# Substitutions in a minibinder against a peptidase A2 domain

The target was a peptidase A2 domain-containing protein from a Cloacimonadota bacterium.

Target sequence: MTVEGYIHQDGTPFIDVLLEIPNFRIRRKVSFLIDTGSPVTILSERDARKLKLNFKKMKIADDAIMGLGGFAETYVLQDVRLHFISNGHMIDLSLHNLFVSKAVTQDEDIINQIPSLLGRDVLRNFMLLFDEKKGTVSLQKTAQ

Starting binder sequence: SRRLLEAIREMLREILKQMREFLEERAKRGGDDDEDDEEDEIVFGIMLSLYFQLARIFLRFVRREERDR

Predicted structure:
């Protein structure tokens, strides 16, 4: 079962995911940068604001992770669901921790440029096929 | 805009400083605690991902080949 993403004109791979956060009654589409370099999946402040998430109602990440607080504040949403939809098929994954990055800058132009990242915590469930020459990127699930 | 480029450049410098300080502090601890190692990997991975995203955005604004004709 294959879910297709898309490649931005700068070569960066993205995929649309239906993000469900039951505790906040959210079920909305978010575009994630496919990031094999990230160990974890991160919702950007841009996307958190589009979802109308209230940072004051989120759990603050563990103190070790909050050590980035001089640069970025990190929050956690627990027990979220990711739905990957393609051609009438849907792959559903549970994600125990979704990290949410709040930039320390108040510059809206910078905040609006930082994408959400789909990390290896999610990507390990798929085979990633990235063919920049053909302009294609996809996630394939080979196990039930 | 020039203001945006300068702001991004300063954020890139700050992230590099934070990553350097993180690695120096980790080296002082000796790295023998396995649970600290997992948290350290998450923290460093987040810093590195943010650095690359800001660098990508910076390069996009610097390049004239973004044809804004």
């Amino acid at each position: 079962m294959t879910v297709e993403g898309y490649i931005h004109q700068d070569g960066t791979p993205f995929i649309d995911v239906l993000l469900e956060i039951p505790n906040f009654r959210i079920r909305r589409k978010v575009s994630f940068l496919i990031d094999t370099g990230s160990p974890v999946t991160i919702l950007s402040e841009r996307d958190a604001r589009k979802l109308k998430l209230n940072f004051k109602k989120m759990k603050i990440a563990d103190d070790a992770i909050m050590g980035l607080g001089g640069f970025a504040e990190t929050y956690v949403l627990q027990d979220v669901r990711l739905h990957f939809i393609s051609n009438g098929h849907m792959i559903d994954l549970s994600l125990h921790n979704l990290f949410v990055s709040k930039a320390v800058t108040q510059d809206e132009d910078i905040i609006n440029q930082i994408p959400s990242l789909l990390g290896r915590d999610v990507l390990r469930n798929f085979m990633l096929l990235f063919d920049e020459k053909k302009g294609t990127v996809s996630l394939q699930k080979t196990a039930q | 805009s020039r203001r945006l480029l300068e702001a991004i450049r300063e954020m890139l410098r700050e992230i590099l400083k934070q990553m350097r300080e993180f690695l120096e502090e980790r080296a002082k601890r000796g790295g023998d605690d396995d649970e600290d190692d997992e948290e350290d990997e998450i923290v460093f991975g987040i810093m590195l991902s943010l650095y690359f995203q800001l660098a990508r955005i910076f390069l996009r604004f610097v390049r004239r080949e973004e044809r804004d004709r």

All structures and outcomes here came from computational prediction, and real binding may differ.

## Valine 43 to isoleucine

Changing valine 43 to isoleucine, in the binder's second helix, yielded a candidate predicted to grip the target about as firmly as the starting design. Neither had a reliable placement on the target, so the starting design remained the reference, the best design so far.

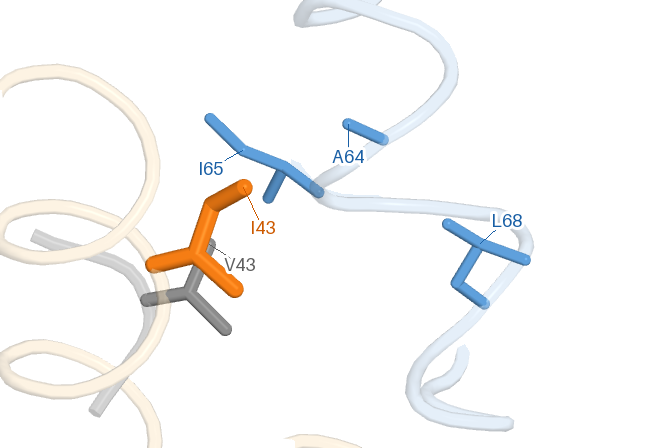
Valine 43 to isoleucine beside target Ala64, Ile65 and Leu68, with the old side chain gray, the new one orange and target residues blue. The close-ups each come from a single predicted structure, whose polar contacts are dashed; the text goes by what most predictions agree on, which may be fewer bonds.

## Isoleucine 8 to alanine, glycine 45 to serine, serine 49 to arginine

This candidate was predicted to bind tighter and became the reference. A defined binding mode emerged. On the second helix, Arg49 formed a salt bridge with target Asp35 and lay against target Gly37, Ser38, Ile42 and Leu117. Ser45 met target Pro39, while Ala8, on the first helix, grazed target Ile110. The arginine plausibly supplied an anchor, though no substitution was tested alone.

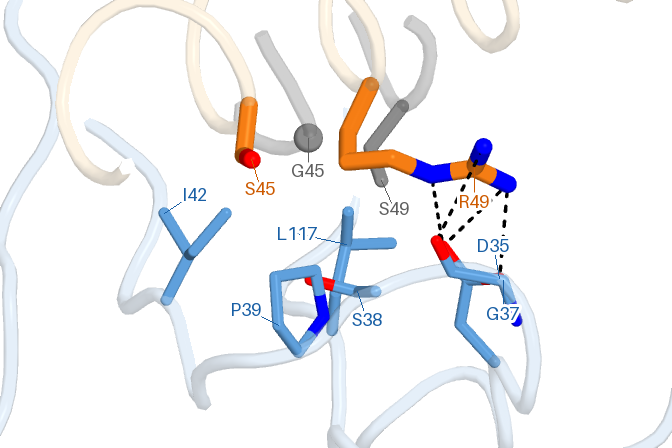
Serine 49 to arginine and glycine 45 to serine, with target Asp35, Gly37, Ser38, Pro39, Ile42 and Leu117.

## Glutamate 25 to tyrosine, valine 43 to leucine, isoleucine 46 to leucine

Predicted binding fell sharply after these substitutions, and the placement became uncertain. In the reference, Glu25 had touched target Leu68, Val43 target Asp62 and Ile65, and Ile46 target Ile42 and Phe99. Leucine branches differently from valine and isoleucine and may have fitted poorly, but the tyrosine could also have been responsible.

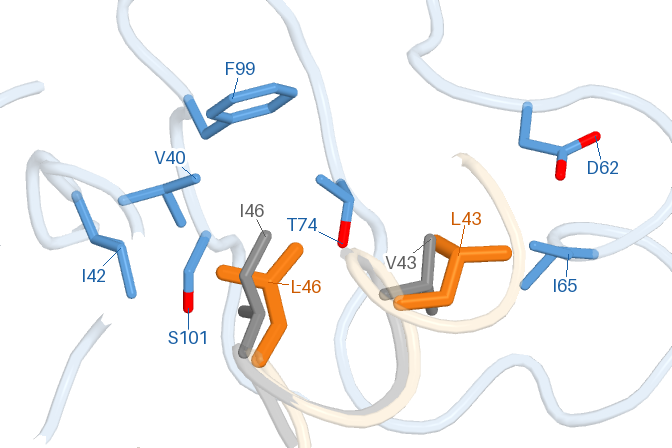
Isoleucine 46 and valine 43 to leucine, overlaid on the earlier pose near target Ile42, Asp62, Ile65 and Phe99.

## Leucine 4 to methionine, leucine 54 to arginine

For this pair, the computed result was a large loss relative to the reference, with no dependable pose. Leu4 had rested on target Asp109 and Leu54 on target Ile114. Placing a charge against that hydrophobic isoleucine seemed the likelier problem.

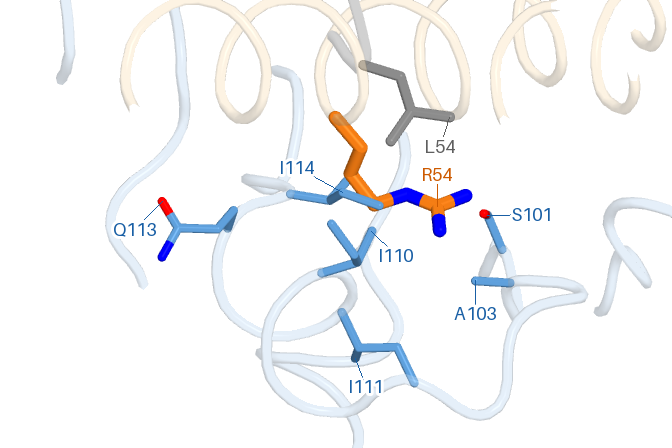
Leucine 54 to arginine, overlaid on the earlier pose near target Ile110 and Ile114.

## Alanine 7 to proline, leucine 50 to phenylalanine

These substitutions were expected to leave the binder less able to bind. Ala7 had contacted target Ile110 and Leu50 target Ile114, but the candidate lacked a clear placement. Proline may have disrupted the first helix, or phenylalanine crowded the interface.

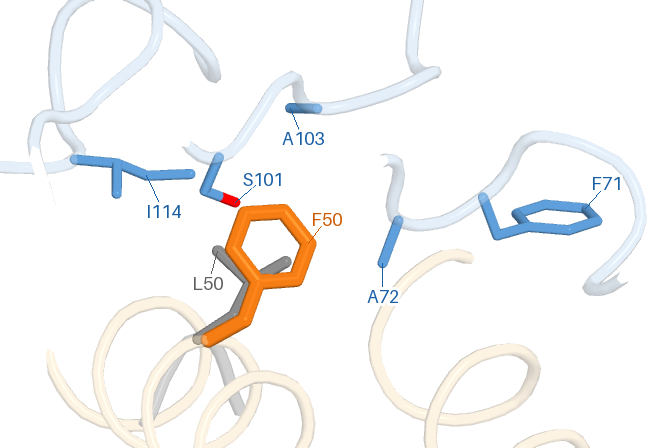
Leucine 50 to phenylalanine, with target Phe71, Ala72 and Ile114.

## Glutamate 25 to glutamine

Glutamine 25 yielded a binder modelled to grip about as firmly as the reference, and was not kept. Like glutamate, it leaned on target Leu68, suggesting that the charge mattered little. Elsewhere, binder Met11 gained contact with target Val104.

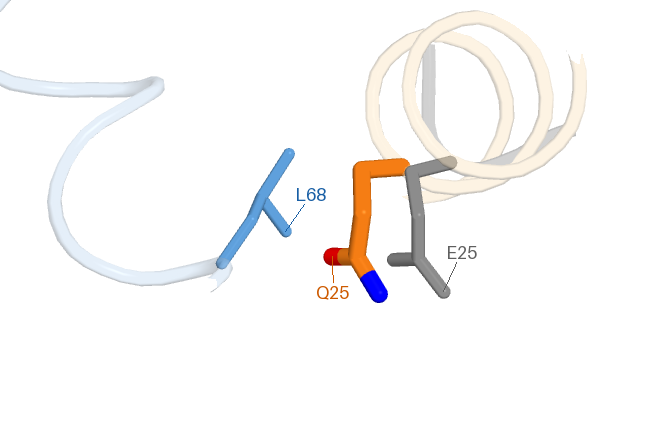
Glutamate 25 to glutamine, with target Leu68.

## Isoleucine 42 to tryptophan

Against the reference, the Trp42 candidate was predicted to bind far more weakly. The binder's Ile42 had nestled against target Phe99, and this substitution alone erased the well-defined pose. The large indole ring probably exceeded the available space.

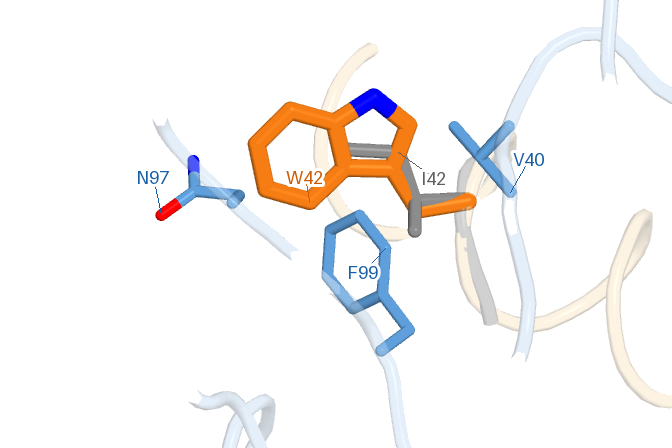
Isoleucine 42 to tryptophan, with target Val40, Asn97 and Phe99.

## Glutamine 18 to glutamate

Computed binding with glutamate 18 was essentially unchanged, so the reference stood. Gln18, on the first helix, had touched target Phe71 and hydrogen-bonded to its backbone. Glutamate kept both interactions, touched target Gly70 and bonded to the backbone of target Ala72, without evident benefit.

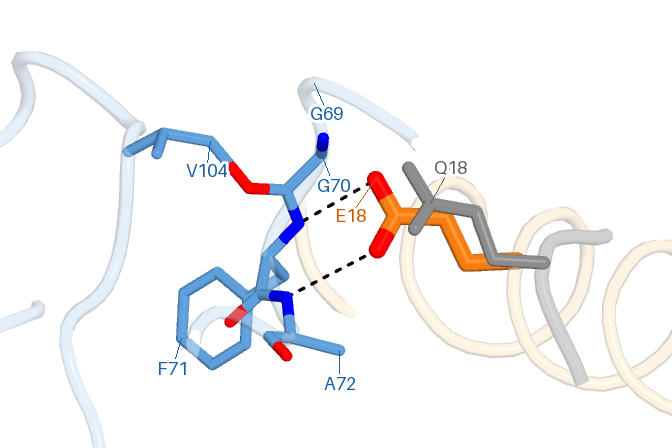
Glutamine 18 to glutamate, with target Gly70, Phe71 and Ala72.

## Arginine 49 to glutamine, arginine 60 to glutamine

The prediction for this double substitution was a large loss of binding, with no settled pose. Neutral glutamine could not reproduce the salt bridge from Arg49 to target Asp35. Arg60 had hydrogen-bonded to target Gln113, so either change could have contributed.

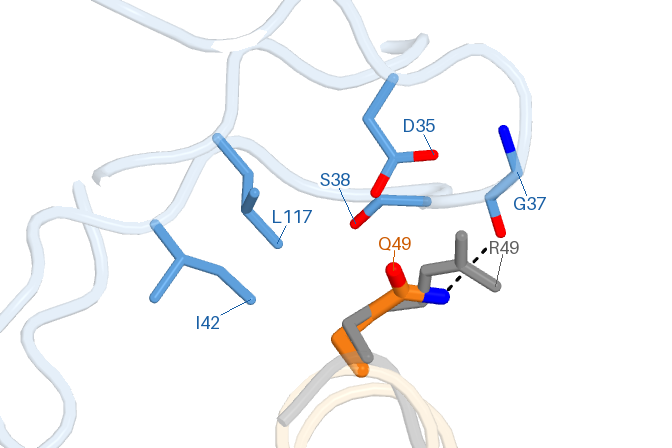
Arginine 49 to glutamine, with target Asp35, Gly37, Ser38, Ile42 and Leu117.

## Phenylalanine 22 to histidine, arginine 49 to aspartate

This candidate was expected to be far less able to bind than the reference, and it could not be reliably placed. Aspartate 49 would bring a negative charge toward target Asp35, while histidine offered a more polar ring where Phe22 had covered target Ile65. Both candidates that removed Arg49 fared badly, consistent with an anchoring role.

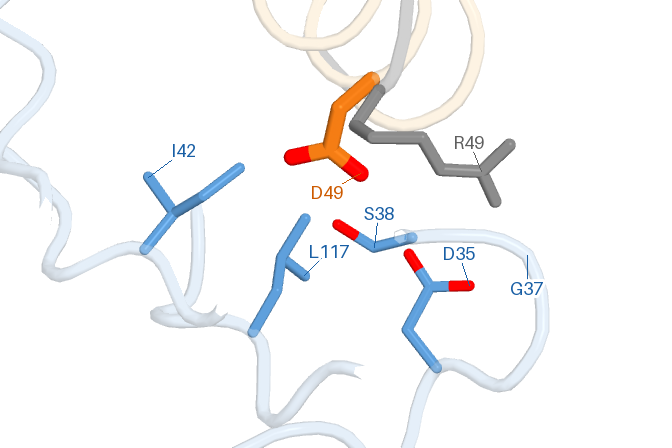
Arginine 49 to aspartate, overlaid on the earlier pose near target Asp35, Ser38 and Leu117.

## Glutamine 53 to leucine, isoleucine 57 to threonine

Together these yielded a binder predicted to grip less firmly, its position uncertain. Gln53 had lain against target Pro115 and Leu117, and Ile57 against target Gln113 and Ile114. Smaller, polar threonine may have covered that surface poorly, although its effect could not be separated from the leucine's.

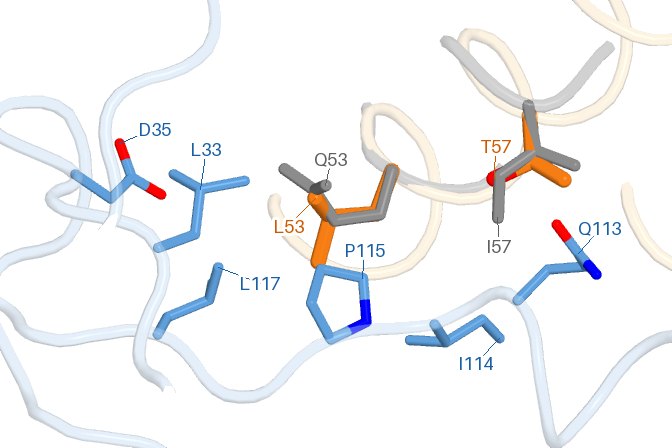
Glutamine 53 to leucine and isoleucine 57 to threonine, with target Gln113, Ile114, Pro115 and Leu117.

## Leucine 54 to tyrosine

The Tyr54 candidate was modelled as binding tighter and became the reference. Tyrosine preserved leucine's contact with target Ile114 and reached target Val104, hydrogen-bonding to its backbone. Binder Met11 and Glu14 also met that valine, while Val43 lost target Ile65. Unlike the earlier arginine, tyrosine offered an uncharged ring with a polar tip, which apparently suited hydrophobic side chains beside accessible backbone.

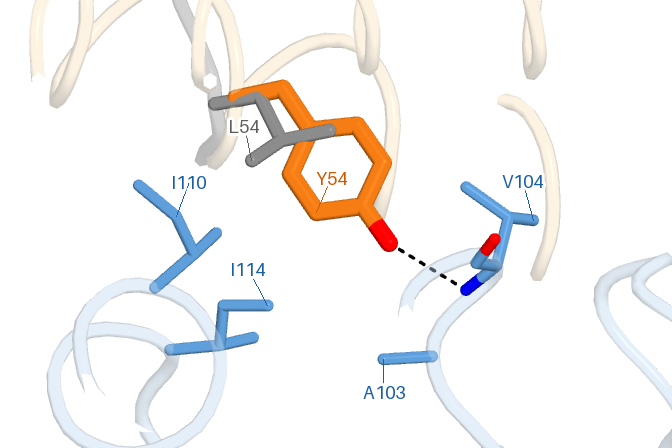
Leucine 54 to tyrosine, with target Ala103, Val104, Ile110 and Ile114.

## Arginine 3 to histidine, aspartate 40 to arginine

Predicted binding was reduced after these substitutions. Arg40 turned a like-charge encounter with target Asp62 into a salt bridge, but His3 lost the bridges that Arg3 had made to target Asp107 and Asp109. That loss may have outweighed the gain.

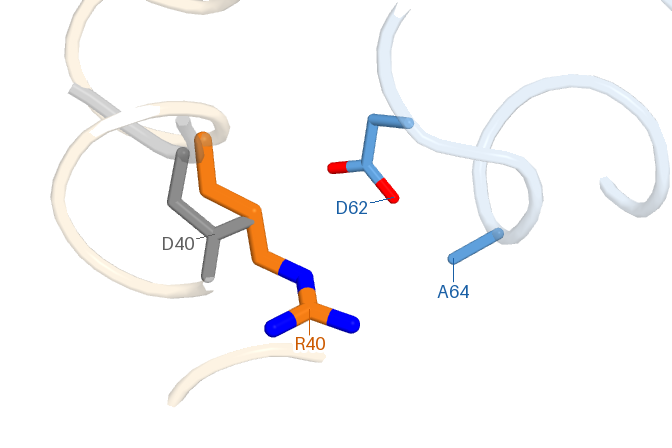
Aspartate 40 to arginine, with target Asp62 and Ala64.

## Aspartate 36 to serine, glutamate 39 to methionine

Here the computed result was a large gain in binding, and both substitutions entered the reference. Glu39 had held a negative charge near target Asp62, whereas Met39 settled against target Ala61, Asp62 and Phe99. Binder Val43 lost its contact with that aspartate. Exchanging repulsion for packing was the likeliest explanation. Position 36 had no lasting contact in either form, though removing its charge may also have helped.

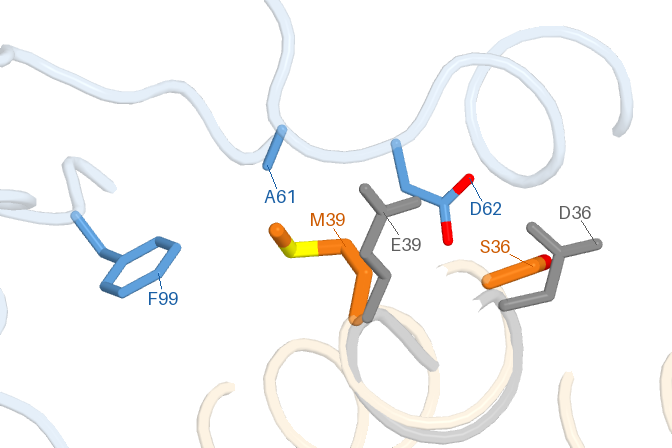
Glutamate 39 to methionine and aspartate 36 to serine, with target Ala61, Asp62 and Phe99.

## Glutamate 6 to arginine, isoleucine 15 to threonine

This pair was expected to leave the binder less able to bind. Position 6 made no stable contact before or after. Ile15 had brushed target Ala72 and Val104, while threonine reached only the valine. Binder Gln53 traded target Leu117 for Ile114, and Tyr54 gained target Ile110. These small shifts did not clearly explain the decline.

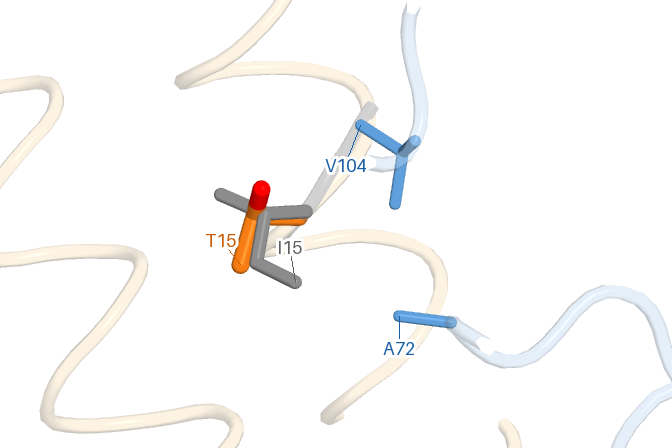
Isoleucine 15 to threonine, with target Ala72 and Val104.

## Alanine 7 to lysine, aspartate 40 to alanine, glutamate 41 to serine

These substitutions yielded a binder predicted to grip less firmly than the reference. Lys7 exchanged alanine's contact with target Ile110 for a salt bridge to target Asp107. Ala40 removed a like charge near target Asp62, and position 41 still had no lasting contact. Binder Glu14 lost target Val104, while Gln53 gained target Ile114 and Tyr54 gained target Ile110. The charges looked more favorable, leaving the loss without a clear cause.

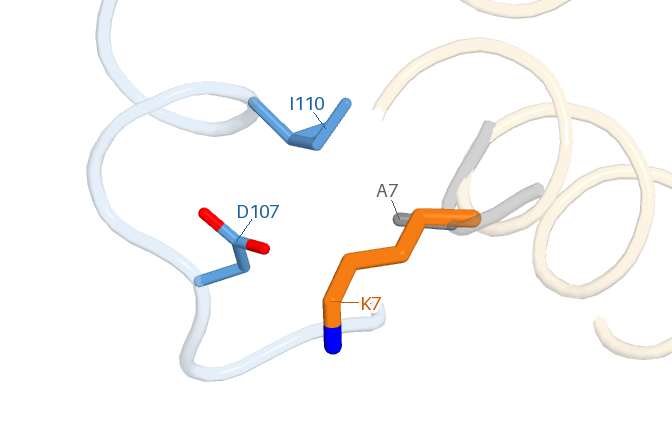
Alanine 7 to lysine, with target Asp107 and Ile110.

## Methionine 11 to alanine, aspartate 33 to serine

This candidate was predicted to bind tighter and became the reference. Met11 had touched target Val104, Thr105 and Ile110, but alanine kept only Thr105. Meanwhile, binder Tyr54 reached target Ile110 and Gln53 reached target Ile114. The smaller residue may have eased crowding, but both new contacts had also appeared in losing candidates. Position 33, in the binder's loop, made no steady contact, though shedding its charge might have contributed.

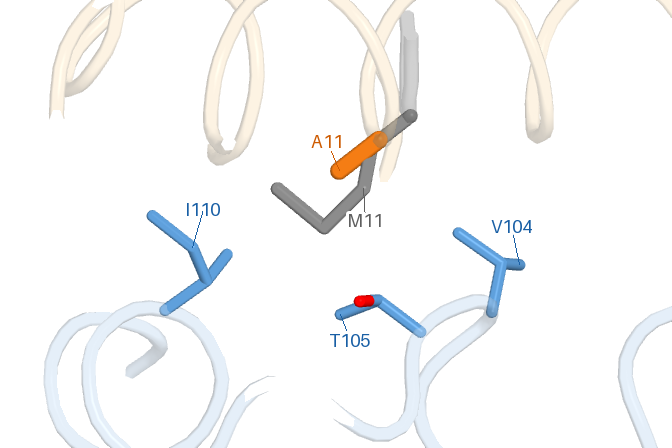
Methionine 11 to alanine, with target Val104, Thr105 and Ile110.

## The final design and what the predictions favored

That last candidate was the best overall, with a confidently modelled interface and far better predicted binding than the start. It carried Ala8, Ala11, Ser33, Ser36, Met39, Ser45, Arg49 and Tyr54.

Final binder sequence: SRRLLEAAREALREILKQMREFLEERAKRGGDSDESDEMDEIVFSIMLRLYFQYARIFLRFVRREERDR

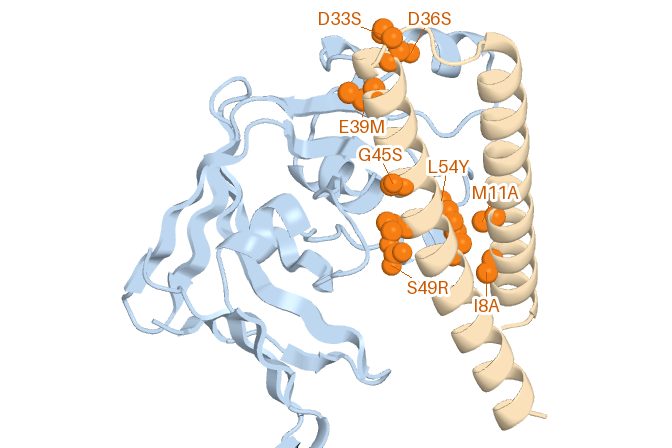
The final complex, with the target pale blue, the binder pale orange and side chains that differ from the start as orange spheres.

The predictions favored a second helix that paired arginine at 49 with target Asp35, flanked by fitted hydrophobic side chains. Binder Met39, Ile42 and Ile46 gathered around target Phe99, while Tyr54 and Ile57 covered target Ile110 and Ile114. The tyrosine also bonded to the backbone of target Val104.

Further arginines matched acidic patches: binder Arg3 with target Asp107 and Asp109, and binder Arg56 and Arg60 with target Asp10. On the first helix, the preferred design had alanines at 7 and 11, a backbone-bonding polar residue at 18 and phenylalanine at 22 against target Ile65.

The clearest thing to avoid was tryptophan at 42. Combined substitutions also argued against removing Arg49 or Arg3, an acid at 39, arginine at 54 and proline in the first helix. An added salt bridge was no guarantee of better predicted binding when other contacts were given up.